Side-chain swaps in a nanobody against a Rhodocyclales thioredoxin

The target is a thioredoxin from Rhodocyclales, a member of a family of small proteins known for thiol-disulfide exchange.

Target sequence: MNALPLPELLVVCLCAEWCGTCREYRAGFEALAAQWPQAGFHWVDVEDDADVAGDLDIENFPTLLIQRGDVVLFFGTMLPQHVFLQRTLETLTALGDDEARAYAFANDERRAWQQECNLRPALAKHLARKAA

Starting nanobody sequence: QVQLQESGGGLVQAGGSLRLSCTTSGFTNDNYVLSWFRQAPGEEREFVGRIDVPTGSTRYADSVKGRFTISRDNAKNTFYLQMNSLKTEDTAVYYCAAYSEDDNKYYWGQGTQVTVSS

Modelled complex:
Amino acid sequence: MNALPLPELLVVCLCAEWCGTCREYRAGFEALAAQWPQAGFHWVDVEDDADVAGDLDIENFPTLLIQRGDVVLFFGTMLPQHVFLQRTLETLTALGDDEARAYAFANDERRAWQQECNLRPALAKHLARKAA
Amino acid sequence: QVQLQESGGGLVQAGGSLRLSCTTSGFTNDNYVLSWFRQAPGEEREFVGRIDVPTGSTRYADSVKGRFTISRDNAKNTFYLQMNSLKTEDTAVYYCAAYSEDDNKYYWGQGTQVTVSS
């Protein structure tokens, strides 16, 4: 599964269909994706896509996960305005590879993300199943 | 403080039945969704079912549809997961979770183990 169609930059939104905030957020998330053609933007529903969401500790919605390769750079809730996601992406993508790695390992929380929040394998498997 | 506590897990033979309980406290109204999830060792967490508390509307995962039922005991702030025709594949830790629209927050129980033997 390592020869993937998935881009290096993944932007994942974890949400639920029954949640009003999620339904309102989705259109803007998809519109932002069009401004980042080099990134894979993925909407993960906690019910329908529970295999991807796994046992991630989701406190509320929307919850965002951003990773470059297998390095998790962000996992957490955001305010539901897309300017916050856009601003976060601009900051994180400005990091070089060495800087991004140093950032990802800079504290205990971020180190835990590397072991607990890397969704790339589960997402690749999920997408491969849907394509079959 | 909103609290959820699962109970009723145990060992049961395939084909049998088991009823799990999720006792809720600390909610000031019914404006929430109550869900059941499960996770087997070495597997990812799986959605089982949900009830929209204000309307009573339910939804179930295809793997349990027709076998599992969510209901509520109005007198005790308790939700039930009735599990019938159990299969070994149903072996997992079962969690109840509630998302409060007013609090904008998920609350989770600690889980209860269900083991289905062949």
């Amino acid at each position: 599964m390592n020869a993937l169609p998935l881009p290096e930059l993944l932007v994942v939104c974890l949400c639920a269909e029954w949640c009003g905030t999620c339904r309102e957020y989705r259109a803007g998330f998809e519109a932002l994706a069009a401004q980042w053609p080099q990134a894979g933007f993925h909407w993960v529903d906690v019910e329908d896509d529970a295999d991807v969401a796994g046992d991630l500790d989701i406190e509320n919605f929307p919850t965002l996960l951003i990773q470059r390769g297998d390095v998790v750079l962000f996992f957490g809730t955001m305010l539901p305005q897309h300017v916050f996601l856009q601003r976060t992406l601009e900051t994180l993508t400005a990091l070089g590879d060495d800087e991004a790695r140093a950032y990802a390992f800079a504290n205990d929380e971020r180190r835990a993300w590397q072991q607990e929040c890397n969704l790339r394998p589960a997402l690749a498997k999920h997408l491969a199943r849907k394509a079959a | 403080q909103v609290q959820l506590q699962e109970s009723g897990g145990g060992l049961v033979q395939a084909g049998g039945s088991l009823r799990l309980s999720c006792t809720t406290s600390g909610f000031t109204n019914d404006n929430y969704v109550l869900s059941w999830f499960r996770q087997a060792p070495g597997e990812e967490r799986e959605f089982v079912g949900r009830i929209d508390v204000p309307t009573g509307s339910t939804r179930y995962a295809d793997s349990v549809k027709g076998r599992f039922t969510i209901s509520r005991d109005n007198a005790k702030n308790t939700f039930y997961l009735q599990m019938n025709s159990l299969k070994t594949e149903d072996t997992a830790v079962y969690y109840c979770a509630a998302y409060s629209e007013d609090d904008n927050k998920y609350y989770w129980g600690q889980g209860t183990q269900v083991t289905v033997s062949s």

The site on the target is built from loops and parts of nearby helices. It combines the aromatic rings of Trp18 and Phe61 with an acidic stretch that includes Glu47, Asp48, Asp51, Asp55 and Glu59. Numbering is sequential along each chain and follows no antibody scheme. All structures and binding effects here are predicted by computation, and none is measured.

The first variant is R50K + R59H, both in the binder's CDR2. Arg50 lies against target Trp18 and forms a salt bridge with Glu47, while Arg59 pairs with target Glu47 and Asp48. Predicted affinity is far lower, so the starting design remains the parent sequence, the one on which further swaps are made. The variant cannot be placed reliably on the target. Lysine keeps the charge but lacks arginine's flat, hydrogen-bonding guanidinium, and histidine is shorter and mostly neutral, so either may pair poorly with these acids.

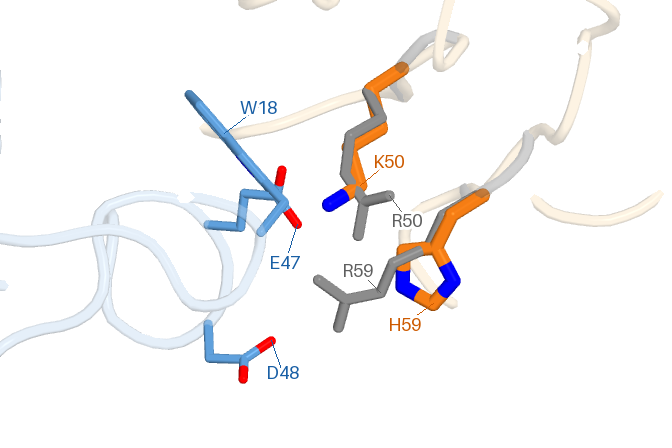
R50K + R59H is overlaid on the parent pose near target Trp18, Glu47 and Asp48, with old side chains gray, new ones orange and target residues blue. Dashes in these pictures mark polar contacts in a single prediction; some don't hold up in repeat predictions, and the text doesn't count them.

R50Y + Y106L changes the same Arg50 along with Tyr106 in CDR3, which rests against target Trp18 and Phe61 and makes a backbone-to-backbone hydrogen bond with Glu59. The result is much lower predicted affinity. No dependable binding geometry emerges. Losing the charge facing Glu47 and losing a ring beside the target's aromatics are both plausible causes.

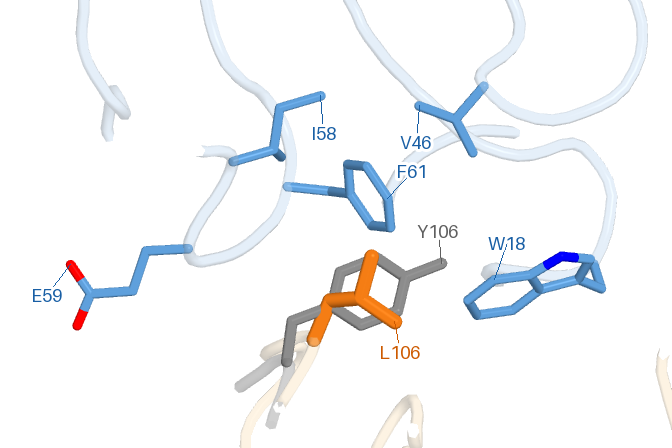
Y106L is overlaid on the parent pose beside target Trp18, Glu59 and Phe61.

In R50Y + Y99H, the partner swap falls on CDR3 Tyr99, which contacts target Trp18, Asn60 and Phe61. Predicted affinity is lower than for the parent sequence. The variant's placement is again uncertain. Tyrosine cannot replace the salt bridge to Glu47, and the smaller, more polar histidine may cover the aromatic patch less well.

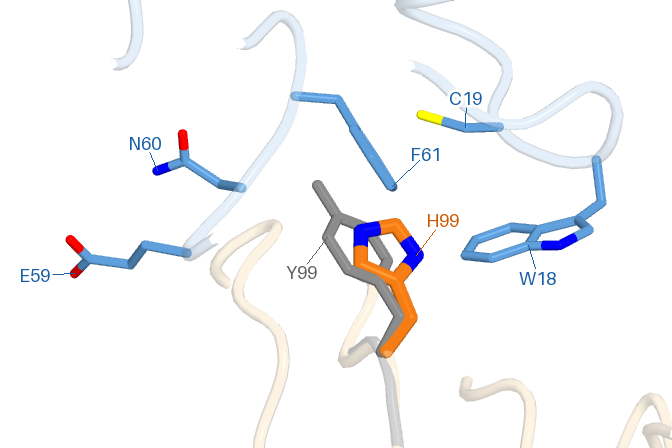
Y99H is overlaid on the parent pose beside target Trp18, Asn60 and Phe61.

N29S + D52I alters Asn29 in CDR1 and Asp52 in CDR2, neither of which holds a consistent contact with the target. Predicted affinity is higher, and both swaps enter the parent sequence. Ser29 stays out of contact, while Ile52 just grazes target Trp18. A hydrophobic side chain probably suits the edge of that ring better than a carboxylate, and shedding a negative charge may help near an acidic site. The share due to N29S is unknown.

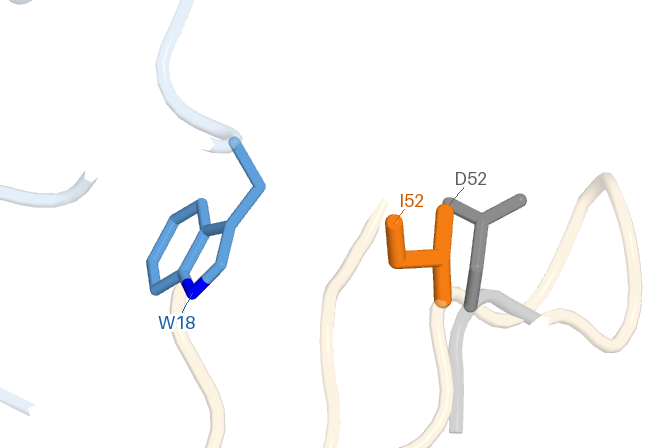
D52I is shown with target Trp18.

E101T + Y106V lies within CDR3. Glu101 brushes target Trp18, Cys19 and Gly20, and Tyr106 still meets Trp18, Phe61 and the backbone of Glu59. This pair comes out far lower in predicted affinity, with no trustworthy pose. Valine is probably too short to fill the space of the tyrosine ring, although the threonine could also contribute.

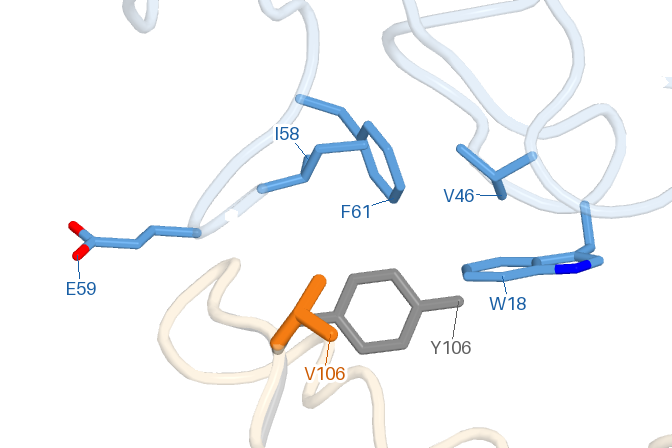
Y106V is shown among target Trp18, Ile58, Glu59 and Phe61.

R59Q + Y99V replaces the binder arginine that pairs with target Glu47 and Asp48, and the tyrosine that meets Trp18, Asn60 and Phe61. Predicted affinity falls steeply. The complex is too uncertain for new contacts to be read. Glutamine can hydrogen-bond but has no charge, and valine offers little surface, so both the electrostatic and the aromatic parts of the interface may suffer.

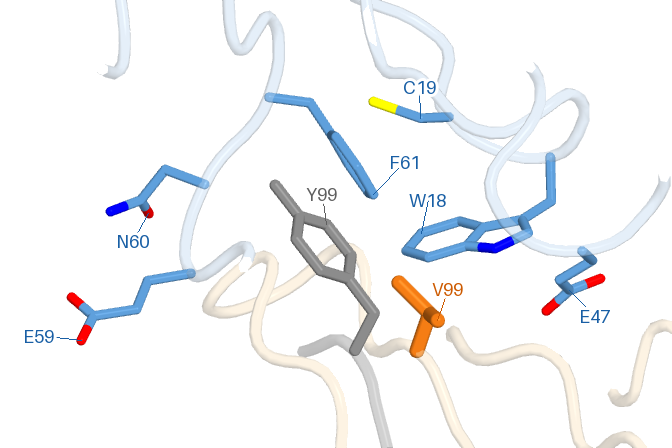
Y99V is shown with target Trp18, Asn60 and Phe61.

R50S + I52L acts on CDR2, where Arg50 forms its salt bridge with target Glu47 and Ile52 lightly touches Trp18. Predicted affinity is far below that of the parent sequence, and the variant finds no clear pose. Serine's lack of reach and charge is a likelier cause than the mild change to leucine, but the two are not separated.

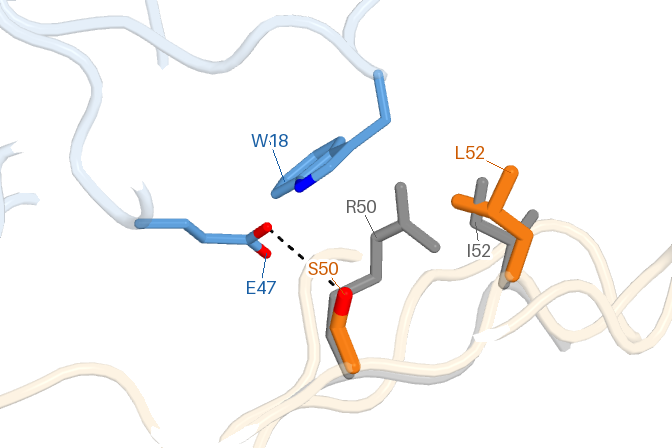
R50S + I52L is shown with target Trp18 and Glu47.

Y99I + Y106S exchanges the CDR3 tyrosines that lie against target Trp18 and Phe61, with Tyr99 also meeting Asn60 and Tyr106 the Glu59 backbone. A large drop in predicted affinity follows. No reliable arrangement of the complex is found. An isoleucine and a small polar serine presumably cannot reproduce the broad surface that the rings present to the target's aromatics.

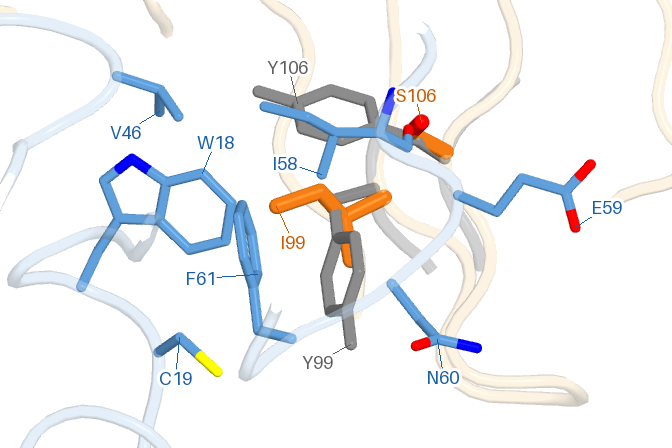
Y99I + Y106S is overlaid on the parent pose near target Trp18, Glu59, Asn60 and Phe61.

S100D + K105R also sits in CDR3. Ser100 has no lasting target contact, and Lys105 skims target Glu59 and Asn60. The variant has higher predicted affinity and becomes the parent sequence. Asp100 remains off the target and Arg105 only brushes Glu59, so the contacts do not explain the gain. An effect on loop shape is possible.

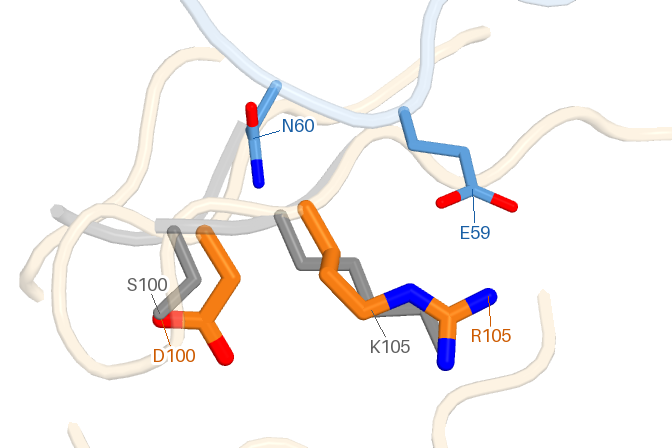
S100D + K105R is shown with target Glu59 and Asn60.

T58I + Y106L combines a swap at binder Thr58, a CDR2 residue with no regular target contact, and one at Tyr106, which in this parent touches target Phe61 and bonds to the Glu59 backbone. Predicted affinity is much lower. Binder Ile58 gains no contact. Leu106 keeps the backbone bond but leans on target Ile58 instead of Phe61. Nearby, binder Tyr99 loses target Asn60, while binder Asn104 picks it up and hydrogen-bonds to the Phe61 backbone. These adjustments apparently fail to make up for the missing ring, though T58I may carry its own cost.

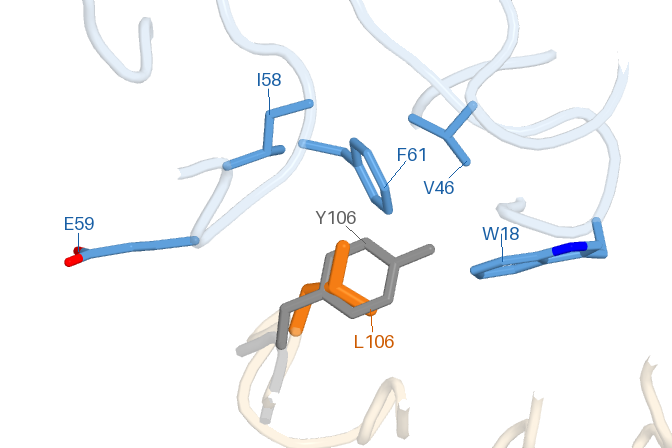
Y106L is shown among target Val46, Ile58, Glu59 and Phe61.

R50K + E101W changes Arg50, the partner of target Glu47, and Glu101, now in faint contact with target Trp18 alone. Predicted affinity drops sharply, and the pose is unresolved. Positive charge alone may be insufficient at position 50, or the bulky tryptophan may disturb CDR3.

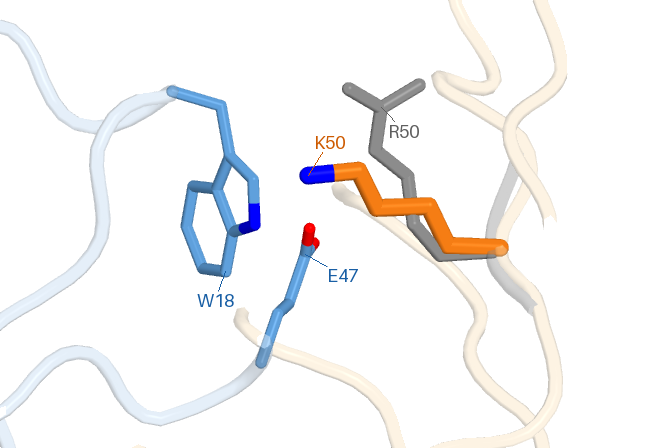
R50K is overlaid on the parent pose beside target Trp18 and Glu47.

Y32I + D103A involves Tyr32 in CDR1 and Asp103 in CDR3, both without stable target contacts. Predicted affinity rises, and the two swaps are carried forward. Neither new side chain engages the target, although the contact with target Asn60 passes from binder Tyr99 to Asn104. That shift also occurs with T58I + Y106L, so it is a weak explanation. Less repulsion from the acidic site or a change in loop conformation might be responsible.

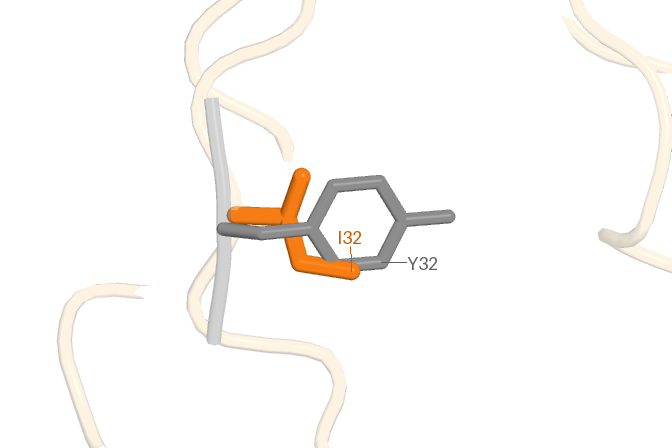
Y32I is shown with no target residue near enough to be drawn.

D100S + Y106L returns the noncontacting binder Asp100 to serine and replaces Tyr106, which meets target Phe61 and the Glu59 backbone. This variant is lower in predicted affinity. Leu106 retains the backbone hydrogen bond but loses Phe61. That lost packing is a likely cause, with any cost of the reversion mixed in.

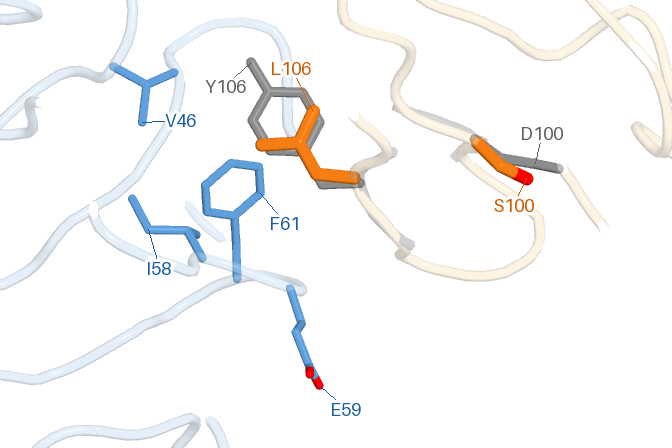
D100S + Y106L is shown with target Val46, Ile58, Glu59 and Phe61.

R105N + Y106M changes adjacent binder residues, Arg105 at the fringe of target Glu59 and Tyr106 against Phe61. Predicted affinity is lower than the parent's. Asn105 lightly touches target Glu59 and Asn60, and Met106 keeps only the backbone bond to Glu59. Even a flexible hydrophobic chain seems a poor substitute for the ring, and removing a positive charge near Glu59 may add to the loss.

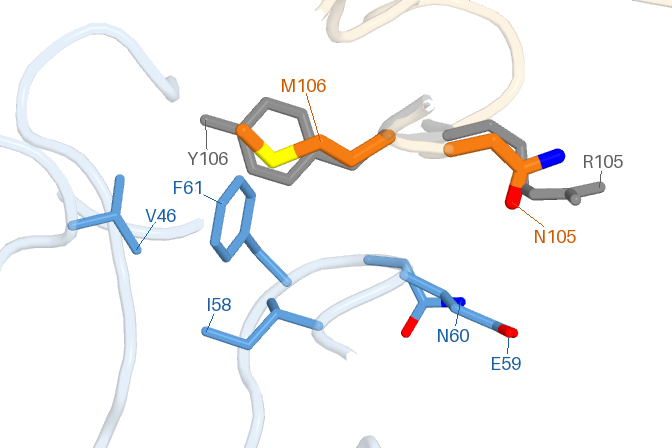
R105N + Y106M is shown with target Glu59, Asn60 and Phe61.

V33I + R59S alters CDR1 Val33, which sits against target Trp18, and Arg59, which pairs with target Glu47 and Asp48. The outcome is far lower predicted affinity. Ile33 still meets Trp18, but Ser59 falls out of contact. Binder Phe37 gains a contact with Glu47 and Arg50 gains one with Trp18. The missing salt bridges probably outweigh this added packing, though a penalty from the larger Ile33 cannot be excluded.

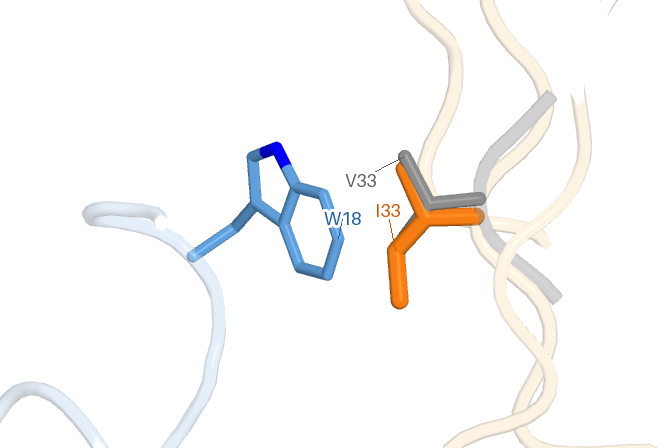
V33I is shown with target Trp18.

R59N + Y106I replaces the same salt-bridging arginine and the tyrosine beside target Phe61. Predicted affinity is much lower here too. Asn59 hydrogen-bonds to target Glu47, and Ile106 keeps the backbone bond while touching target Ile58, Glu59 and Phe61. Binder Arg50 also settles against Trp18 and Glu47. A neutral hydrogen bond likely cannot replace the charge pairing, and touching Phe61 with an aliphatic group may not equal doing so with a ring.

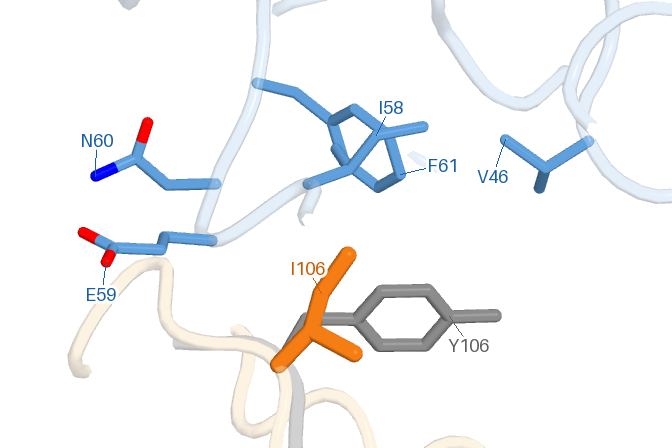
Y106I is shown among target Ile58, Glu59, Asn60 and Phe61.

The best design overall carries N29S + Y32I + D52I + S100D + D103A + K105R. Its predicted affinity is far higher than that of the starting nanobody, and its interface is modelled with moderate confidence.

Final sequence: QVQLQESGGGLVQAGGSLRLSCTTSGFTSDNIVLSWFRQAPGEEREFVGRIIVPTGSTRYADSVKGRFTISRDNAKNTFYLQMNSLKTEDTAVYYCAAYDEDANRYYWGQGTQVTVSS

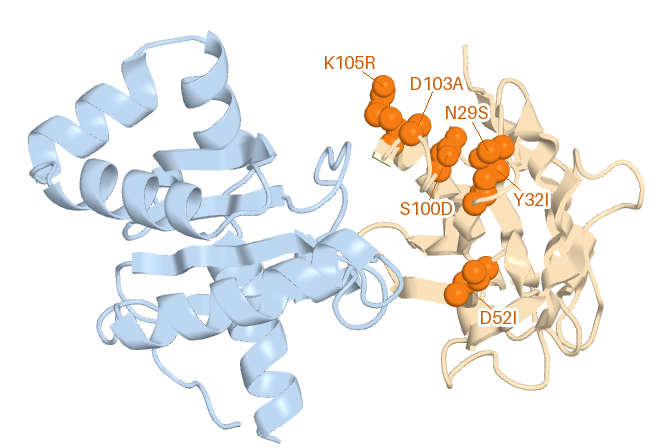
The whole final complex is shown with the target pale blue, the binder pale orange and side chains that differ from the start as orange spheres.

The predictions favor a binder that meets this target's acids with arginines and its aromatics with rings. Binder Arg50 pairs with target Glu47, and Arg59 with Glu47 and Asp48. Binder Tyr99 covers target Trp18 and Phe61, with Val33 also against Trp18 and Asn104 against Asn60. Tyr106 adds ring packing on Phe61 and a backbone bond to Glu59.

The binder's framework also takes part, although no swap tests it. Phe37 lies against target Val46 and Ala50, and Phe47 against target Glu47. Glu44 touches target Asp51 and forms salt bridges with Lys125 and Arg129, while Arg45 bonds backbone to backbone with Asp51 and rests on Gly54 and Asp55.

Every variant that replaces Arg50, Arg59, Tyr99 or Tyr106 has lower predicted affinity, with the caveat that swaps always come in pairs. The predictions therefore argue against shorter or neutral side chains at binder positions 50 and 59, and against smaller or aliphatic ones at 99 and 106, even when new contacts appear. They favor keeping that core and adjusting the loop positions around it, where the gains accompany a hydrophobic residue at 52 near target Trp18, an arginine at 105 near Glu59, and several changes with no direct target contact.